Mutating a minibinder against dUTP diphosphatase

The target is dUTP diphosphatase from Bacilli.

Target sequence: MNVKIKKLHPEASIPVYAKPGDSGFDLVALNDVIIAPGETKKIQTGLAFEIPDGFEMQIRPRSGLTFNTKLRVQLGTIDAGYRGEVGVIVDHLFDGGSLETLFGKNDEVLIHKGMKIAQGVIAPVVRVSFEEVTELSDSERGDGGFGHTGV

Starting binder sequence: SEALLAAIEAELERIAADLVQAYQGRRAGKFPSLRAYKRRLEEILRRAQRLLRVLEASGDRSKDAKRLRRLIKNAIKTTKFFIRQAEEAMRQ

In silico complex, binder last:
């Protein structure tokens, strides 16, 4: 499948799949950004995508960043009709701990230009029609947590 | 003095806990409005600003005082940032 991509800024990076079999391509920061505990920042990528009909682009976290930092990438959905700049919304968790954890200068994170901050995933989208019912059929899995014996 | 710095640190701990609670409460929908959330943040900001003035009036230049001054200043900065976020959200 081919996806047209436009650089909105000359320094934007065209994404690549880093390894064979990767489901996501790396999204990198266009600029340096400092993010302190409790801040939410939108990180520019400098990229716009022409996503084919029947597909979406998902913005997803990278496990290494999530595991090793308090940065949390907000999940994003980029619809097929969106032609604007893709940005990555990043939270720096503001939670319990020491005064140094909350207010220490060393807990600021510098996101460097070119740093891999998220991944993009192109996925098919199934659109459905809903039929409202009063009963659902039984299944082997069931819903035992709500008193159903099918556990 | 050690006693004053301990009291300042204890109050900063209470400010920190209140700020975390306000932040988490806002995300959990525990405030009746963004204006109520902002008002709570402004109360916290005033407490942190008073605490900074108390520390500065002490004239204490120890490493512990310098550490607390930095932490209080950063608490003020973070609280002001949350206030600006609340104001922006109110404009949508």
């Amino acid at each position: 499948m081919n996806v047209k991509i436009k650089k909105l800024h000359p320094e934007a990076s065209i994404p690549v799949y880093a390894k064979p079999g990767d489901s996501g391509f790396d999204l990198v920061a266009l600029n340096d950004v400092i993010i302190a505990p409790g801040e939410t920042k939108k990180i520019q990528t400098g990229l716009a995508f022409e996503i084919p009909d029947g597909f979406e682009m998902q913005i997803r976290p990278r496990s290494g960043l999530t595991f090793n930092t308090k940065l949390r990438v907000q999940l994003g959905t980029i619809d097929a009709g969106y032609r604007g700049e893709v940005g990555v919304i990043v939270d720096h968790l503001f939670d319990g701990g020491s005064l140094e954890t909350l207010f220490g200068k060393n807990d600021e994170v510098l996101i460097h230009k070119g740093m891999k901050i998220a991944q993009g995933v192109i996925a098919p989208v199934v659109r459905v029609s809903f039929e409202e019912v009063t009963e659902l059929s039984d299944s082997e899995r069931g819903d035992g947590g709500f008193g159903h014996t099918g556990v | 003095s050690e006693a004053l710095l301990a009291a300042i640190e204890a109050e900063l701990e209470r400010i920190a806990a209140d700020l975390v609670q306000a932040y988490q409460g806002r995300r959990a929908g525990k405030f009746p409005s963004l204006r109520a959330y902002k008002r709570r943040l402004e109360e916290i900001l005033r407490r942190a600003q008073r605490l900074l003035r108390v520390l500065e009036a002490s004239g204490d230049r120890s490493k512990d005082a310098k550490r607390l001054r930095r932490l209080i200043k950063n608490a003020i900065k973070t609280t002001k940032f949350f206030i600006r976020q609340a104001e922006e959200a109110m404009r949508q």

All structures and outcomes here are computed, and none comes from a binding experiment.

The starting binder serves as the template, meaning the best design so far. What does Ala75→Ile in its third helix do?

Result: Predicted binding is weaker, and the template is kept. Ala75 rests against the target's Phe103, whereas the isoleucine design cannot be placed reliably on the target. A branched side chain may be too bulky here.

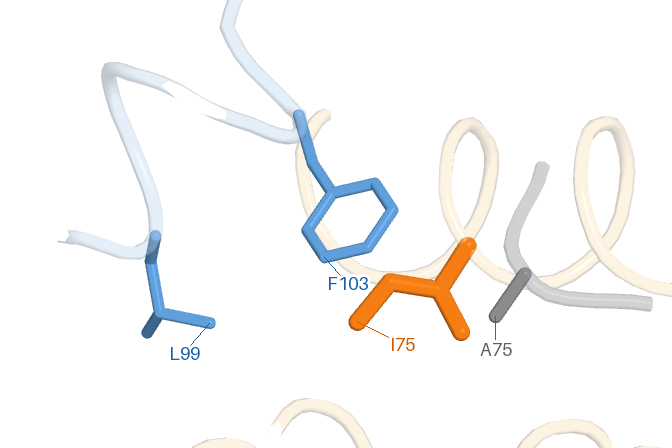
Ala75→Ile near target Leu99 and Phe103, with the old side chain gray, the new one orange and target residues blue. Each close-up shows one of several predicted models, with close polar atoms joined by dashes; the text follows the consensus of the predictions, so the two can differ.

How does Gln24→Leu in the binder's first helix compare?

Result: It scores level with the template, which stays. Gln24 only grazes target Phe94 and Asp95. Leucine settles against Asp95 and binder Val20 reaches target Gly96, but the added contact brings no evident benefit.

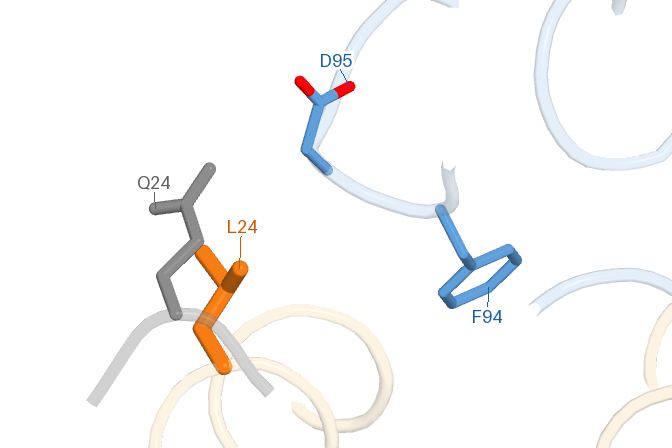
Gln24→Leu beside target Phe94 and Asp95.

What follows from Asn74→Gly in the binder's third helix?

Result: Little change is predicted, and the mutation is not adopted. Asn74 lies against target Phe103 and hydrogen-bonds to its backbone, while glycine hardly reaches it. That bond appears dispensable, perhaps because water can replace it.

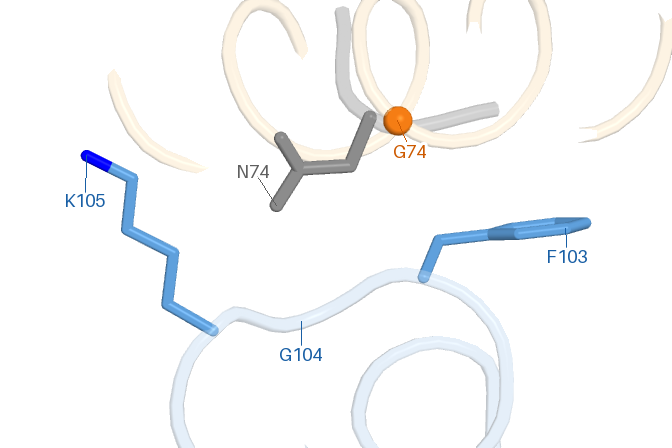
Asn74→Gly near target Phe103, Gly104 and Lys105.

What if Gln24→Leu is combined with Asp64→Gln, Leu71→Trp and Phe81→Leu in the binder's third helix?

Result: This is a predicted gain, and all four mutations enter the template. Trp71 keeps leucine's contacts with Leu99, Glu100 and Phe103 on a target helix and adds a hydrogen bond to Glu100. The salt bridge to Glu100 passes from binder Arg67 to Arg70. Leu81 meets target Glu39 as phenylalanine did, Leu24 and Val20 again reach target Asp95 and Gly96, and position 64 has no lasting contact either way. Tryptophan's broad ring and NH group plausibly suit this partly greasy, partly acidic patch, but its contribution is not isolated.

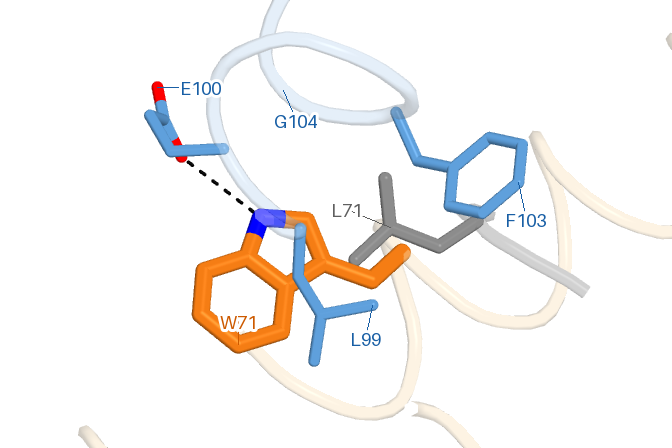
Leu71→Trp with target Leu99, Glu100, Phe103 and Gly104.

How does the binder fare with Glu13→Met in its first helix and Phe82→Asn in its third?

Result: It scores far below the template and is dropped. Glu13 lies against target Leu99 and Phe82 against Gly38 and Phe94, but the new design has no dependable binding position. Losing an aromatic partner for Phe94 is a likely cost, though either mutation could be responsible.

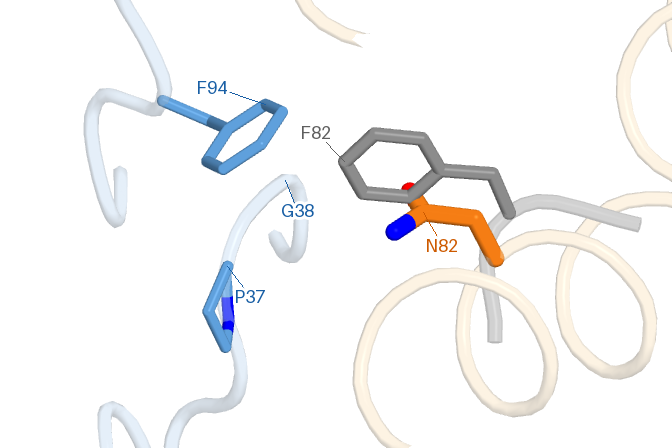
Phe82→Asn near target Pro37, Gly38 and Phe94.

What do Arg70→Tyr and Ala75→Ile do together in the binder's third helix?

Result: The pair is expected to hurt, so neither is kept. Tyr70 still touches target Gly104 but lacks arginine's hydrogen bond to that backbone and its salt bridge to Glu100. Ile75 does contact target Phe103 this time. Binder Tyr23 gains a hydrogen bond to the backbone of target Gly38, while binder Val20, Leu24 and Arg27 lose their links to Gly96, Asp95 and Asp91, respectively. Since Ala75→Ile was unfavorable alone, the missing charge need not be the cause.

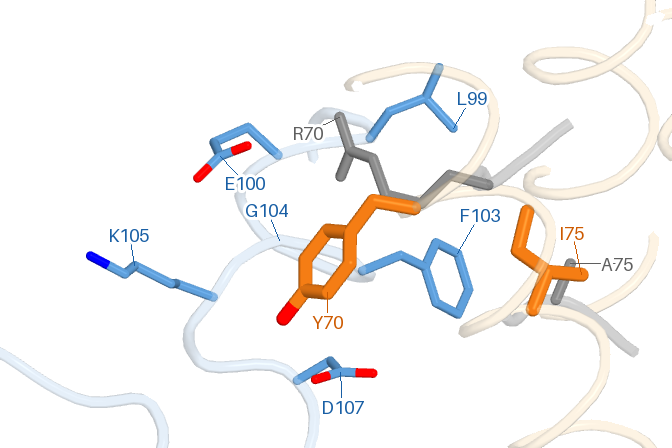
Arg70→Tyr and Ala75→Ile near target Glu100, Phe103 and Gly104.

Does Ala65→Gly in the binder's third helix matter?

Result: Predicted binding is essentially unchanged, as is the template. Neither residue keeps up contact with the target, and glycine's weaker preference for helices has no visible cost.

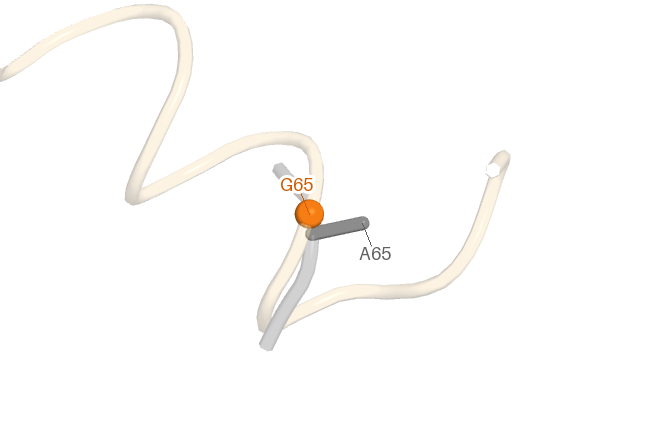
Ala65→Gly, with no target residue close enough to draw.

What does Asn74→Gly do in the template that carries Trp71?

Result: The design scores about the same and is set aside. Once more the hydrogen bond to the backbone of target Phe103 disappears and only a faint contact remains, suggesting that this template does not rely on Asn74 either.

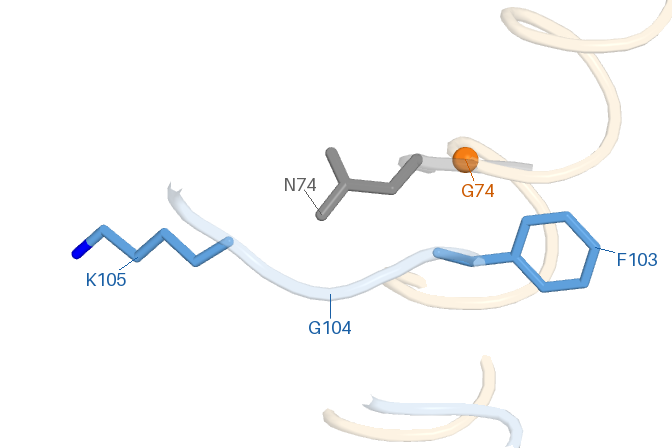
Asn74→Gly beside target Phe103, Gly104 and Lys105.

And if Asn74→Gly is joined by Arg40→Glu in the binder's second helix?

Result: Neither gain nor loss is predicted, and the template stands. Gly74 gives up the same interactions with target Phe103. Position 40 does not engage the target with either charge, which may be why the reversal is tolerated.

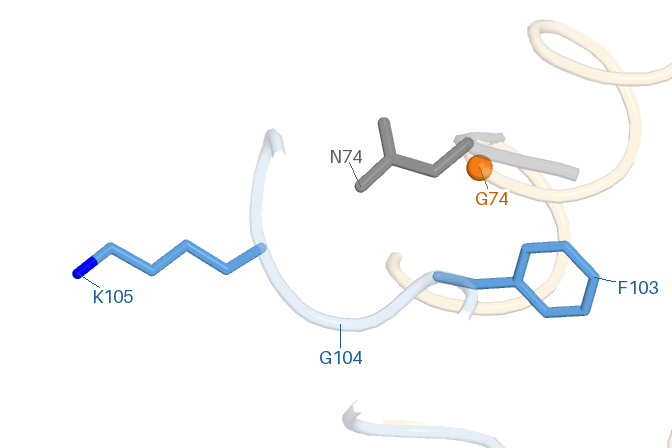
Asn74→Gly with target Phe103, Gly104 and Lys105 nearby.

What comes of Leu19→Asn in the binder's first helix, along with Arg70→His, Asn74→Ser and Phe82→His in its third?

Result: A large predicted loss rules this design out. It finds no convincing fit, so its contacts are unknown. In the template, Leu19 touches target Phe94 and Phe103, Phe82 touches Gly38 and Phe94, Arg70 engages Glu100 and Gly104, and Asn74 bonds to Phe103. More polar residues at 19 and 82 probably suit the target's aromatic rings poorly, but the four effects cannot be separated.

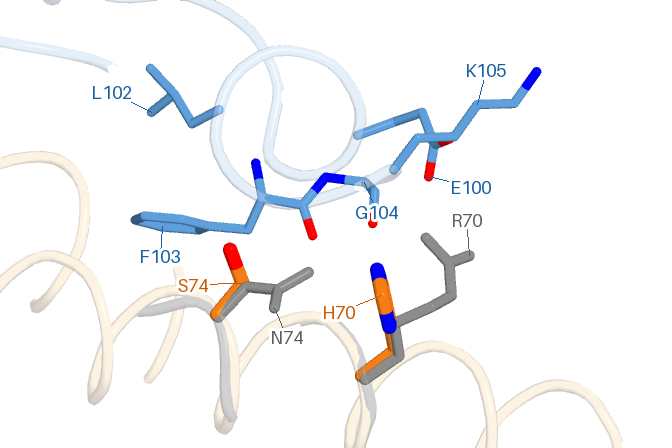
Arg70→His and Asn74→Ser, laid onto the template's pose, near target Glu100, Phe103 and Gly104.

How do Leu19→Tyr and Arg70→Asp affect the binder?

Result: Predicted binding is much weaker, and both are discarded. No trustworthy complex emerges. Tyrosine may crowd the space leucine fills beside target Phe94 and Phe103, and aspartate could repel target Glu100, which arginine attracts.

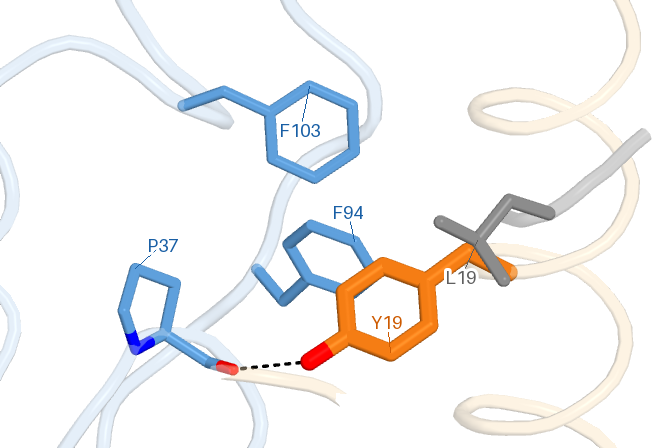
Leu19→Tyr near target Pro37, Phe94 and Phe103.

What about Glu13→Phe, Leu19→Tyr and Val20→Leu in the binder's first helix, with Leu81→Tyr in its third?

Result: The combination is expected to hurt badly and is not retained. The original residues cover target Leu99 (Glu13), Phe94 and Phe103 (Leu19), Phe94 through Gly96 plus Leu102 (Val20), and Glu39 (Leu81). Every replacement is larger, so overfilling could explain why no clear binding arrangement is found.

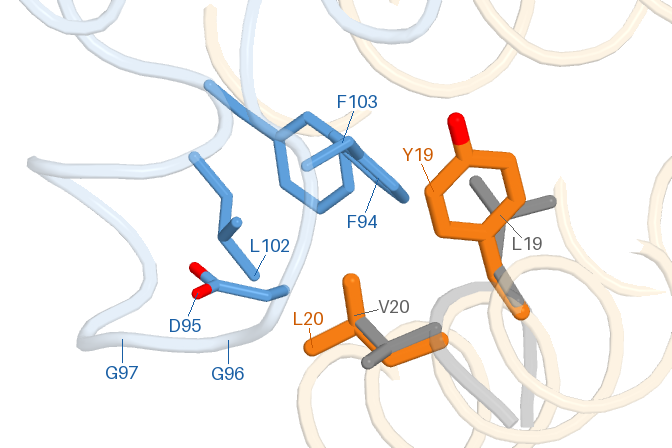
Val20→Leu and Leu19→Tyr, laid onto the template's pose, near target Phe94, Asp95, Leu102 and Phe103.

What happens with Thr78→Lys in the binder's third helix?

Result: The design scores above the template and replaces it. Like threonine, lysine lies against target Phe94, but it also hydrogen-bonds to the backbone of Pro37. Its long carbon chain seems able to cover the ring while carrying an amino group out to that loop. Binder Tyr23 and Arg27 also pick up contact with target Leu93, and binder Gln85 bonds to the backbone of Gly38. This single mutation earns the credit, though its benefit may be spread across the interface.

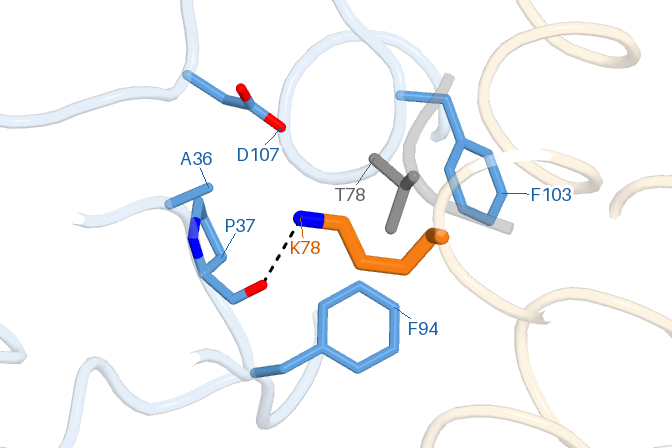
Thr78→Lys with target Ala36, Pro37, Phe94 and Phe103.

How does Leu19→Tyr fare by itself in the template with Lys78?

Result: It brings a predicted loss, so leucine stays. Tyrosine still contacts target Phe94 and Phe103, and binder Lys78 gains a hydrogen bond to the backbone of Leu102. However, binder Val20 loses target Phe94 and Asp95, and binder Tyr23 loses Leu93. The larger ring appears to displace its neighbors from the target loop.

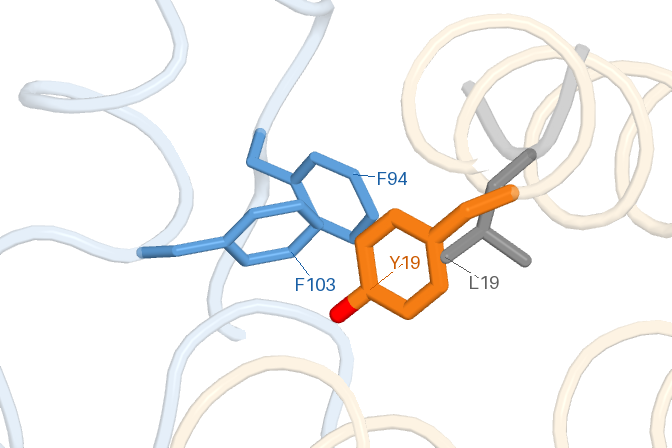
Leu19→Tyr beside target Phe94 and Phe103.

What does Gly25→Asp in the binder's first helix do when paired with Asn74→Gly?

Result: Predicted binding is stronger, and the template takes on both mutations. The contacts do not explain why: position 25 has no persistent partner on the target before or after, and Gly74 again gives up the bond to Phe103. Asn74→Gly was neutral in earlier templates, which hints at a role for Asp25, perhaps in steadying the helix, but Gly25→Asp is not tested alone.

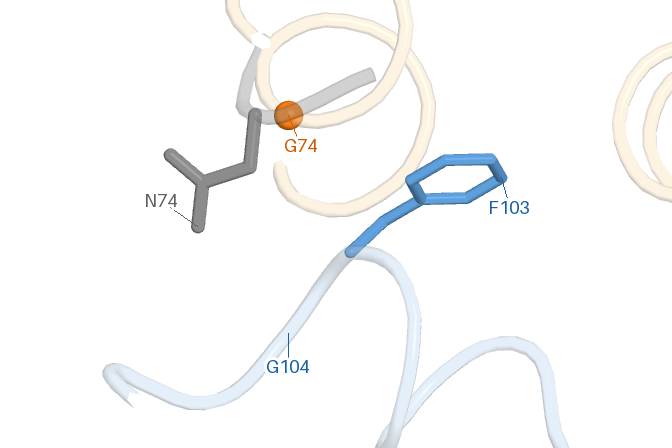
Asn74→Gly near target Phe103 and Gly104.

What is the effect of Val20→His and Tyr23→Ile in the binder's first helix, with Gly74→Ala and Phe82→Tyr in its third?

Result: The design falls far below the template in predicted binding and is rejected. Its placement on the target is uncertain. In the template, Val20, Tyr23 and Phe82 all touch target Phe94, while Gly74 only brushes Phe103. Tyr23 also contacts Gly38 and Leu93 and hydrogen-bonds to the backbone of His92, which an isoleucine side chain cannot do. Reshaping so much of Phe94's surroundings probably spoils the fit, though no one mutation can be blamed.

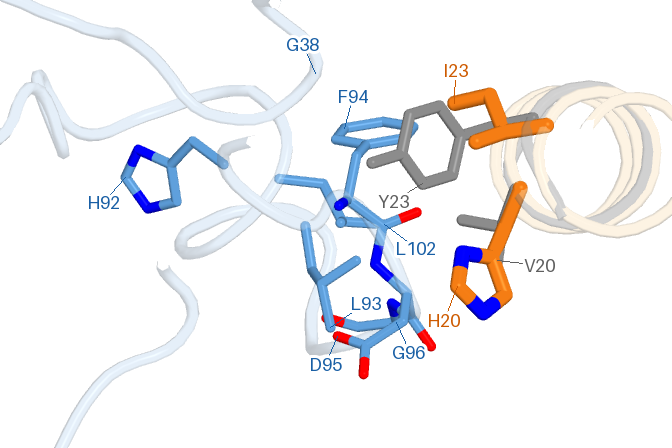
Val20→His and Tyr23→Ile, laid onto the template's pose, near target His92, Leu93, Phe94 and Asp95.

The best design overall carries Gln24→Leu, Gly25→Asp, Asp64→Gln, Leu71→Trp, Asn74→Gly, Thr78→Lys and Phe81→Leu. Its predicted binding is far stronger than the starting binder's, and its interface is modelled with confidence.

Final binder sequence: SEALLAAIEAELERIAADLVQAYLDRRAGKFPSLRAYKRRLEEILRRAQRLLRVLEASGDRSKQAKRLRRWIKGAIKKTKLFIRQAEEAMRQ

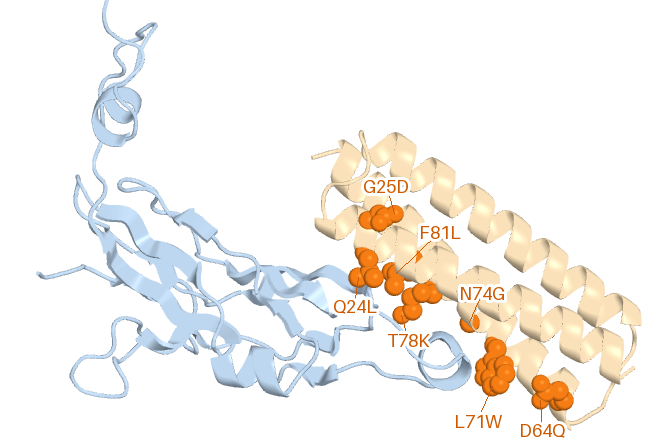
The final complex, with the target pale blue, the binder pale orange and side chains that differ from the start as orange spheres.

The predictions favor a binder whose first and third helices fit closely around target Phe94, Leu99 and Phe103. The best evidence is for a small residue at binder position 75, leucine rather than tyrosine at 19, and lysine at 78, long enough to pass Phe94 and bond to Pro37. Val20, Tyr23 and Phe82 complete the cover of Phe94, while Leu12, Glu13 and Ala16 meet the target helix. Trp71 offers that helix both a broad surface and a hydrogen bond, although it was tested only in combination.

Around this center, the favored design pairs binder Arg27 and Arg70 with target Asp91 and Glu100, and directs Gln85 to the backbone of Gly38 and Thr40. Binder position 74 needs no hydrogen bond, and positions 40 and 65 tolerate the changes tried. The predictions argue against extra bulk at 19 and 75 and, less certainly because those mutations came in groups, against polar residues around Phe94 at 19, 20 and 82 or the loss of the positive charge at 70.